# Reading a minibinder interface on a PqqD family protein

The target is a PqqD family protein from Eubacteriales, possibly a single domain of the full protein. Its binding site spans a set of β-strands, neighboring helices and the loops between them.

Target sequence: MKIKEGYVLRQVASHWVVLPVGSSCADFNGMLSLNDSGVLLFKALEKGSDRDALADILTAEYDVEREQALADVDEFLDVLVKAGCIAE

Starting minibinder, 64 residues: QKKKFKRLKHMELDVGGLKDKSEEEQYQFFLSKGVSEDRAKVYVEVLSLYPFDENFRIIVFDLN

Here is the predicted structure of the unmutated complex.
Amino acid sequence: MKIKEGYVLRQVASHWVVLPVGSSCADFNGMLSLNDSGVLLFKALEKGSDRDALADILTAEYDVEREQALADVDEFLDVLVKAGCIAE
Amino acid sequence: QKKKFKRLKHMELDVGGLKDKSEEEQYQFFLSKGVSEDRAKVYVEVLSLYPFDENFRIIVFDLN
């Protein structure tokens, strides 16, 4: 799984957002506002990743059990897939 | 040594009704939804720089 072209992670002040650019605006009419966990996962997806690798990232960085990390990864990926920014 | 986990729960904010509102009105809208002051300022700035319509949405991960 990888982030499609045309979705950019940008820092505005101390906060991170994802915005579609160019033709991707027609596919996603909105913005993602990411917390720290979301930024970490989004950056991994820019390089290409999978569900298990994303959960490993969370358990390595945060005080979270793997079961909860997988559940949160699934919710994050579901949002990104529905927003149309994931390429398989 | 590990950081406290910030959940990846999300909500959607419908901002289409903000198109005709002042920046102060937009800011107060975000505060009324539980968005922090710092995030609310960011959202107002983004809306001032990007065209948006009645269907534009902000998907927010973890309001706190």

At the start, the binder's N-terminal loop lies across the target's helical region, near Tyr62, Asp72 and Phe76. Its second strand pairs with the target's backbone from Asn29 to Ser33, and its second helix faces target Val12, His15 and Met31.

All structures and outcomes here are computed predictions, so experiments might show something different. Each mutant is built from the running best and compared with it.

## I59Y

I59Y scores about level with the starting design, which remains the running best. In the binder's second strand, tyrosine keeps isoleucine's contacts with target Phe28, Leu32 and Val79 and its backbone hydrogen bonds to Met31 and Ser33. This hydrophobic patch seems to accept a ring without rewarding it.

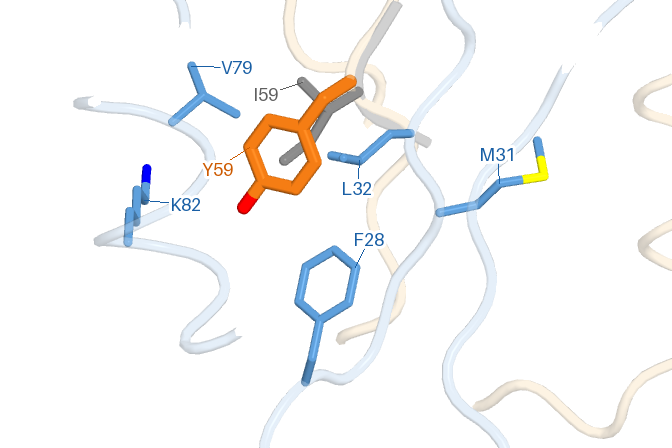
I59Y, with the old side chain gray, the new one orange and target residues, including Phe28, Leu32 and Val79, blue. Dashes in these pictures mark polar contacts in a single prediction; the text follows the consensus of the predictions, so the two can differ.

## R39Q and Y43S

R39Q with Y43S is a poorer predicted binder. In the second helix, Tyr43 covers target Met31 and hydrogen-bonds to Ser33, whereas serine hardly reaches Met31. Binder Gln39 bonds to Ser33 but gives up arginine's contact with target His15. Lost packing is a plausible cost, though neither replacement is tested alone.

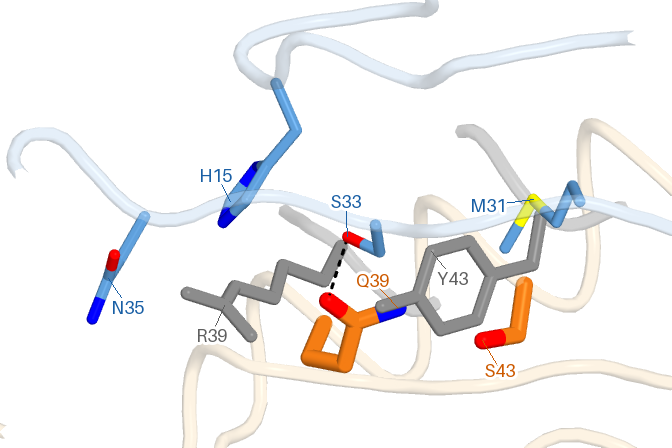
R39Q and Y43S beside target His15, Met31 and Ser33.

## I58R and I59F

Predicted affinity is far lower with I58R and I59F. Binder position 58 trades its contact with target Met31 for a backbone bond to Asn29. Position 59 loses its strand pairing and hydrophobic patch, resting against Met31 instead. The strand appears to have slipped. Since tyrosine fits at 59, ring size alone is an unlikely cause, and the new charge at 58 may contribute.

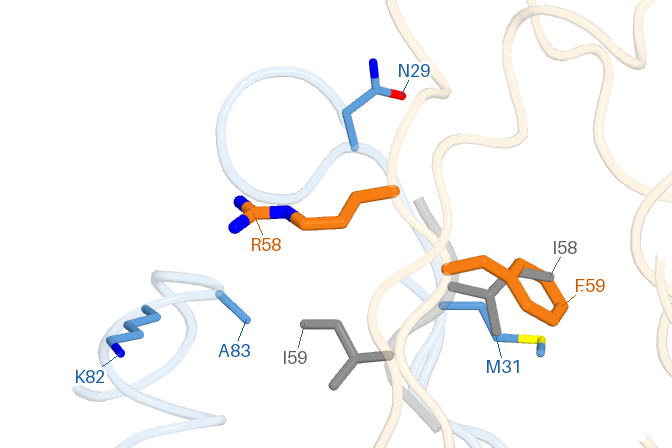
I58R and I59F near target Asn29 and Met31, with the old binder superimposed on the new pose.

## K4L and F61N

The K4L and F61N mutant scores below the running best. Binder position 4, in the N-terminal loop, only grazes the target either way. In the second strand, Phe61 nestles against target Leu34, Phe76 and Val79. Asparagine preserves the backbone bond to Ser33 but reaches only Phe76, suggesting that a small polar amide covers this greasy surface poorly.

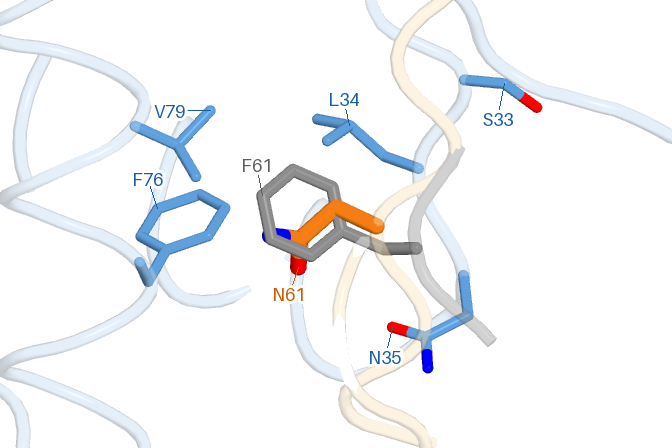
F61N facing target Leu34, Phe76 and Val79.

## F5H and I59R

F5H with I59R lowers predicted affinity. In the binder's loop, His5 loses phenylalanine's contact with target Leu58 and hydrogen-bonds to Asp72, while its neighbors Arg7 and Leu8 lose backbone bonds. Binder Arg59 stays paired and reaches target Ala83, but leaves Phe28. Both replacements bring polar groups to largely hydrophobic sites, so either could be responsible.

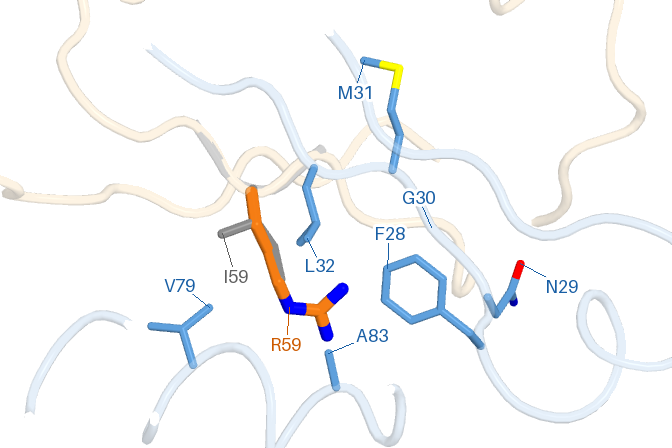
I59R among target Phe28, Leu32, Val79 and Ala83.

## Y50D

Y50D leaves predicted affinity essentially unchanged and is not kept. Tyr50, in a binder loop, leans on target Leu19, while aspartate finds no lasting partner. That contact appears dispensable, a reminder that touching the target does not always mean contributing much.

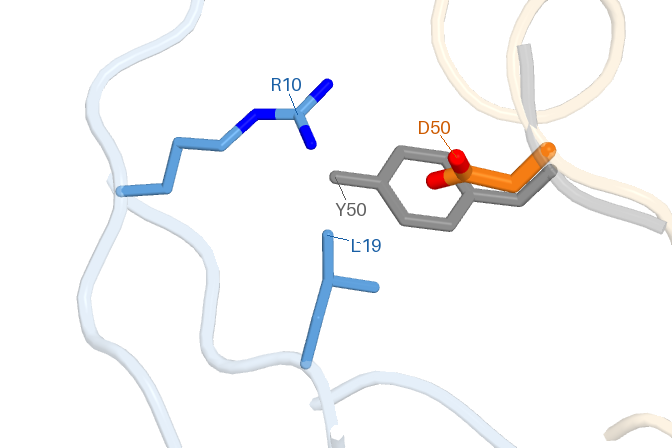
Y50D near target Arg10 and Leu19.

## F61V

F61V is a poorer predicted binder. Valine keeps the strand's bond to target Ser33 and still meets Leu34 and Phe76, but no longer Val79. Binder Phe5 and Arg7 also lose backbone bonds. This single replacement suggests that hydrophobic character alone is insufficient at 61, where the ring's size and reach seem to matter.

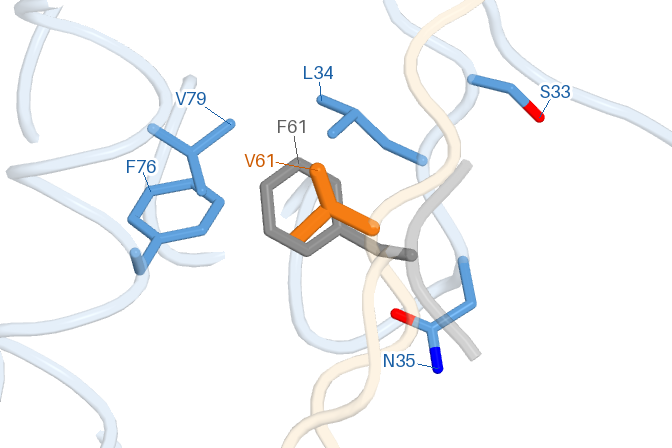
F61V beside target Leu34, Phe76 and Val79.

## K9H and N55H

Together, K9H and N55H score on a par with the running best and are not carried forward. Before and after, these binder loop positions merely brush target Glu75 and Asn29, respectively, so there is probably little to gain or lose.

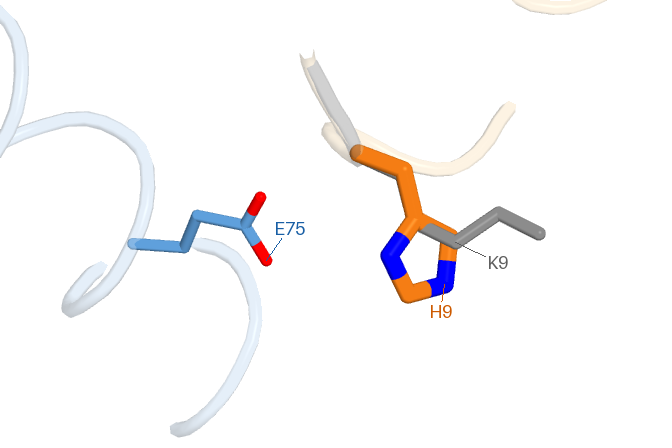
K9H next to target Glu75.

## K4R and N55A

K4R with N55A scores far below the running best. Binder Lys4 skims target Tyr62 and Asp63, while arginine skims only Tyr62. Binder Ala55 loses asparagine's faint contact with target Asn29. These small differences do not explain so large a drop.

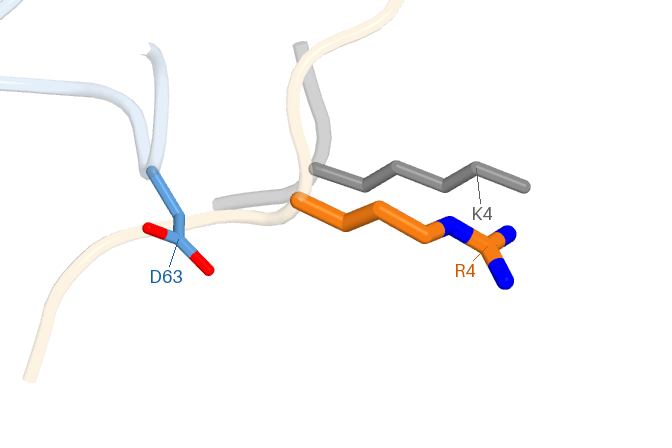
K4R near target Asp63.

## K6Q and D38S

K6Q with D38S is a better predicted binder and becomes the running best, carrying both replacements forward. In the loop, Lys6 forms a salt bridge with target Asp36. Glutamine instead lies against Asn35 and Asp36 and hydrogen-bonds to the latter's side chain and backbone, keeping the bond to Ser37.

In the second helix, Asp38 has no stable partner, but serine hydrogen-bonds to target His15. Binder Phe61 also gains a backbone bond to target Asn35. Neutral polar groups seem to fit these spots well, although the credit cannot be divided.

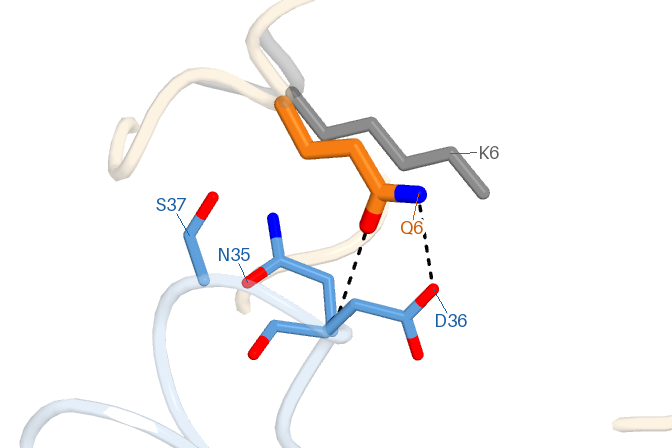
K6Q alongside target Asn35, Asp36 and Ser37.

## H10L and F56Y

Predicted affinity is lower with H10L and F56Y, both in binder loops. Leu10 still meets target Val79 but cannot make histidine's side-chain hydrogen bond to Glu75. Binder Tyr56 stays against target Asn29 and Gly30 but loses Met31, and binder Gln6 sheds some contacts. Any of these losses could matter.

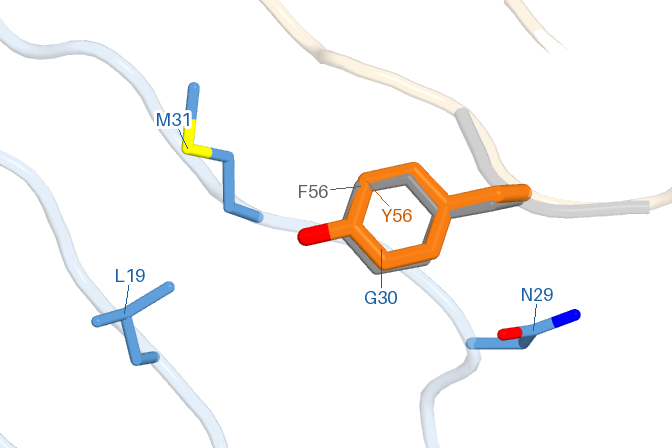
F56Y by target Asn29, Gly30 and Met31.

## R39M

R39M scores about the same as the running best and is not adopted. On the binder's helix, Arg39 now touches target His15 and hydrogen-bonds to Ser33. Methionine keeps only the His15 contact, while binder Asp62 gains a bond to that histidine. A long side chain may suffice here without a charge.

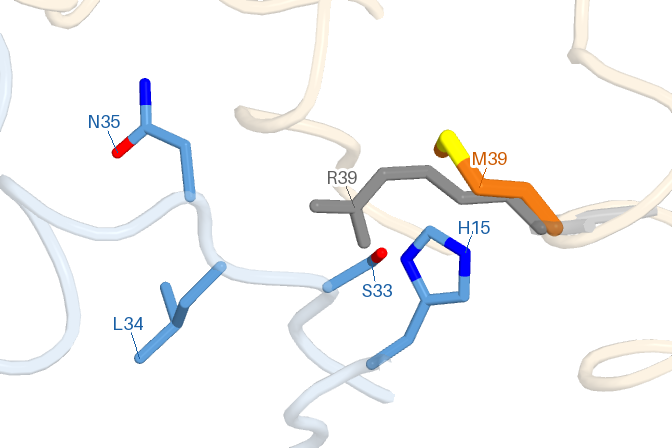
R39M near target His15 and Ser33.

## Y43M and V60L

The Y43M and V60L mutant is a poorer predicted binder. Met43 still covers target Met31 and Ser33 but lacks the hydroxyl that bonds to Ser33, and binder Ser38 loses its bond to target His15. In the strand, Leu60 touches Ser33 as valine does. Together with the earlier Y43S mutant, this hints that tyrosine's hydrogen bond matters, though both involve a second replacement.

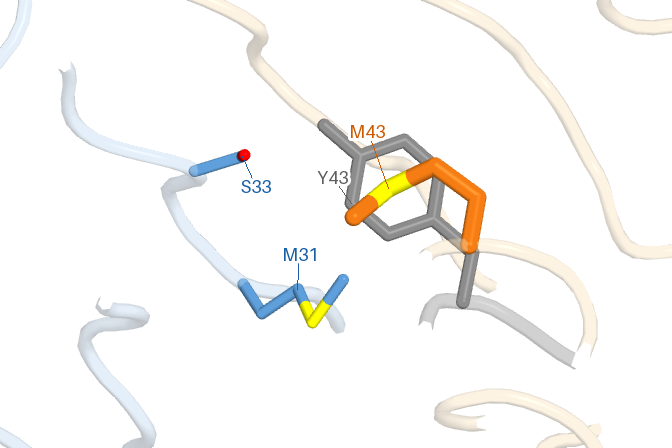
Y43M over target Met31 and Ser33.

## K2H and I59S

K2H with I59S scores below the running best. Near the binder's N-terminus, His2 loses lysine's contact with target Glu61 and its hydrogen bond to the Thr59 backbone. Binder Ser59 maintains strand pairing but leaves target Phe28, Leu32 and Val79 uncovered. Pairing may need hydrophobic support, though the lost lysine could also account for the decline.

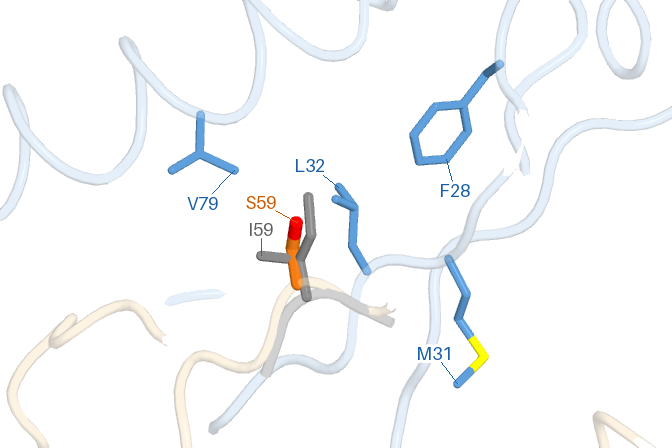
I59S opposite target Phe28, Leu32 and Val79.

## F5M and I58M

F5M and I58M together give lower predicted affinity. Each methionine keeps its predecessor's target partners: Leu58, Tyr62, Val64 and Asp72 for position 5, and Met31 for position 58. Some contacts shift elsewhere, but none clearly explains the result. Flexible methionine may simply fit less snugly than a ring or a branched chain.

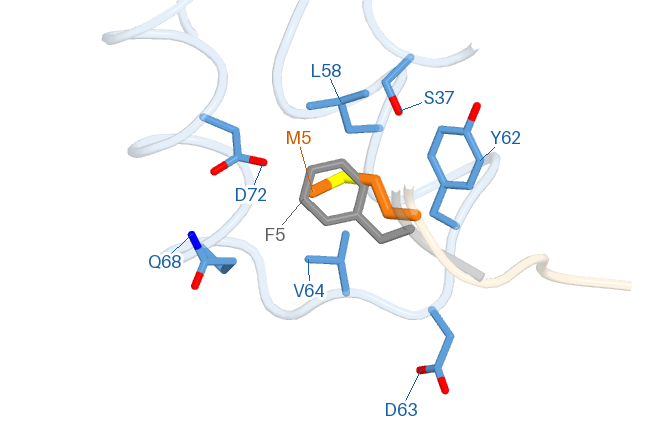
F5M among target Leu58, Tyr62, Val64 and Asp72.

## L63D

L63D scores above the running best and takes its place. Near the binder's C-terminus, Leu63 has no persistent target contact, and aspartate only brushes target His15 and Asn35. The neighbors rearrange around Asn35: binder Phe61 trades a hydrogen bond for packing, and Asp62 does the reverse. Binder Gln6 loses a bond to target Asp36. The benefit may be indirect, with a polar residue letting the strand's end settle differently.

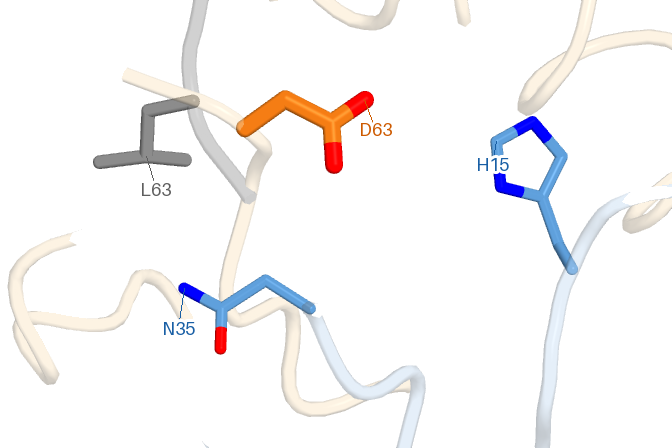
L63D near target His15 and Asn35, with the old binder superimposed on the new pose.

## Q6I

Q6I is a comparable predicted binder, so glutamine stays. Isoleucine retains the contacts with target Asn35 and Asp36 and the backbone bond to Ser37. It loses the hydrogen bond to Asp36's backbone but reaches target Tyr62, so added packing may offset the polar loss.

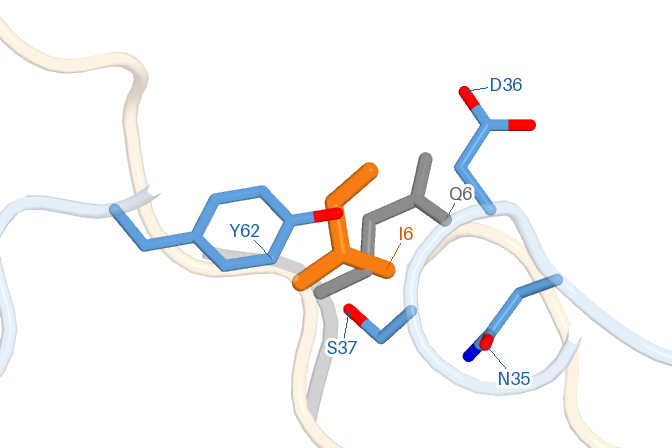
Q6I beside target Asn35, Asp36, Ser37 and Tyr62.

## K4F and V60T

Predicted affinity is lower for K4F with V60T. These binder positions have only glancing contact with target Tyr62 and Ser33, respectively, before and after. However, binder Phe61 loses the backbone pairing with target Asn35 that it has in the running best. A loosened strand end is one possible cause.

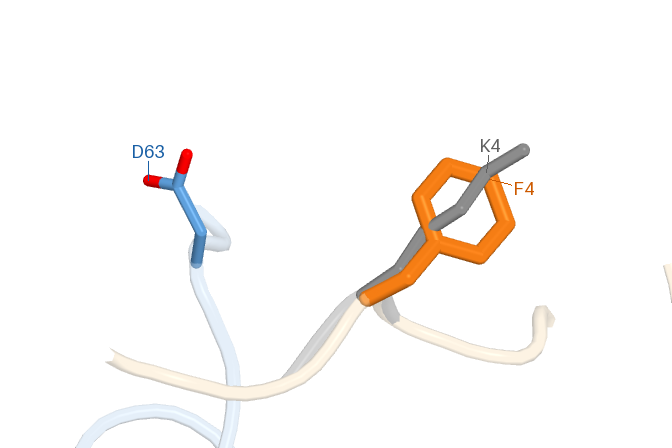
K4F close to target Asp63.

## V42A

V42A makes no appreciable difference to predicted affinity and is not kept. Alanine still meets target Val12 and His15, while its helix neighbors Ser38, Glu45 and Val46 add contacts to that patch, perhaps compensating for the smaller side chain.

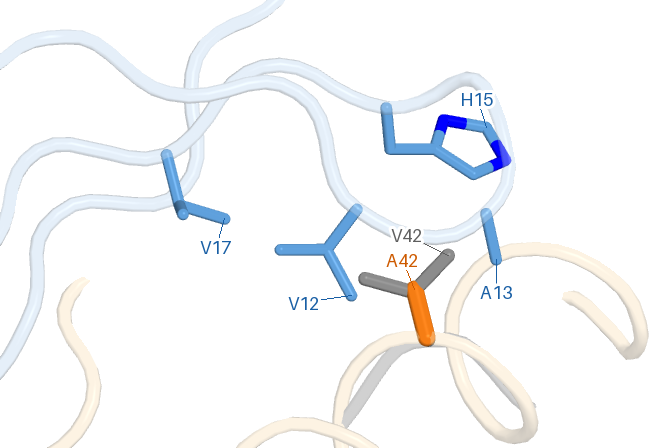
V42A facing target Val12 and His15.

## The final design

The overall best carries K6Q, D38S and L63D. It is a far better predicted binder than the starting design, and its interface is modelled with confidence.

Final sequence: QKKKFQRLKHMELDVGGLKDKSEEEQYQFFLSKGVSESRAKVYVEVLSLYPFDENFRIIVFDDN

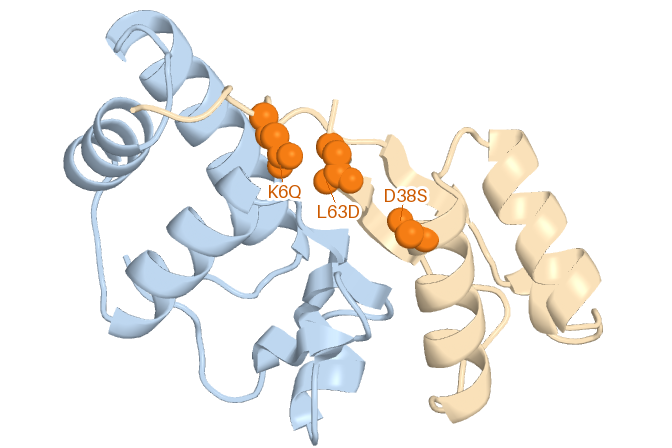
The final complex, with the target pale blue, the binder pale orange and the side chains from K6Q, D38S and L63D as orange spheres.

## What this target wants from a binder

The predictions favor a strand that pairs with the target from Asn29 to Asn35 and covers the adjacent hydrophobic surface. Binder position 61 has the clearest preference, with phenylalanine outperforming valine against target Leu34, Phe76 and Val79. Position 59 accepts isoleucine or tyrosine. Evidence from paired replacements also supports keeping binder Ile58 and Tyr43 over target Met31, and binder Phe5 against target Leu58, Tyr62 and Val64.

Around this core, the predictions favor glutamine or isoleucine at binder position 6 together with serine at 38, and aspartate at 63. Positions 39, 42 and 50 tolerate methionine, alanine and aspartate, respectively.

They argue against disturbing the strand pairing or placing small or strongly polar side chains at 58, 59 and 61. Binder Lys4 also deserves caution: it hardly contacts the target, yet every mutant that replaces it, always alongside another change, is a poorer predicted binder.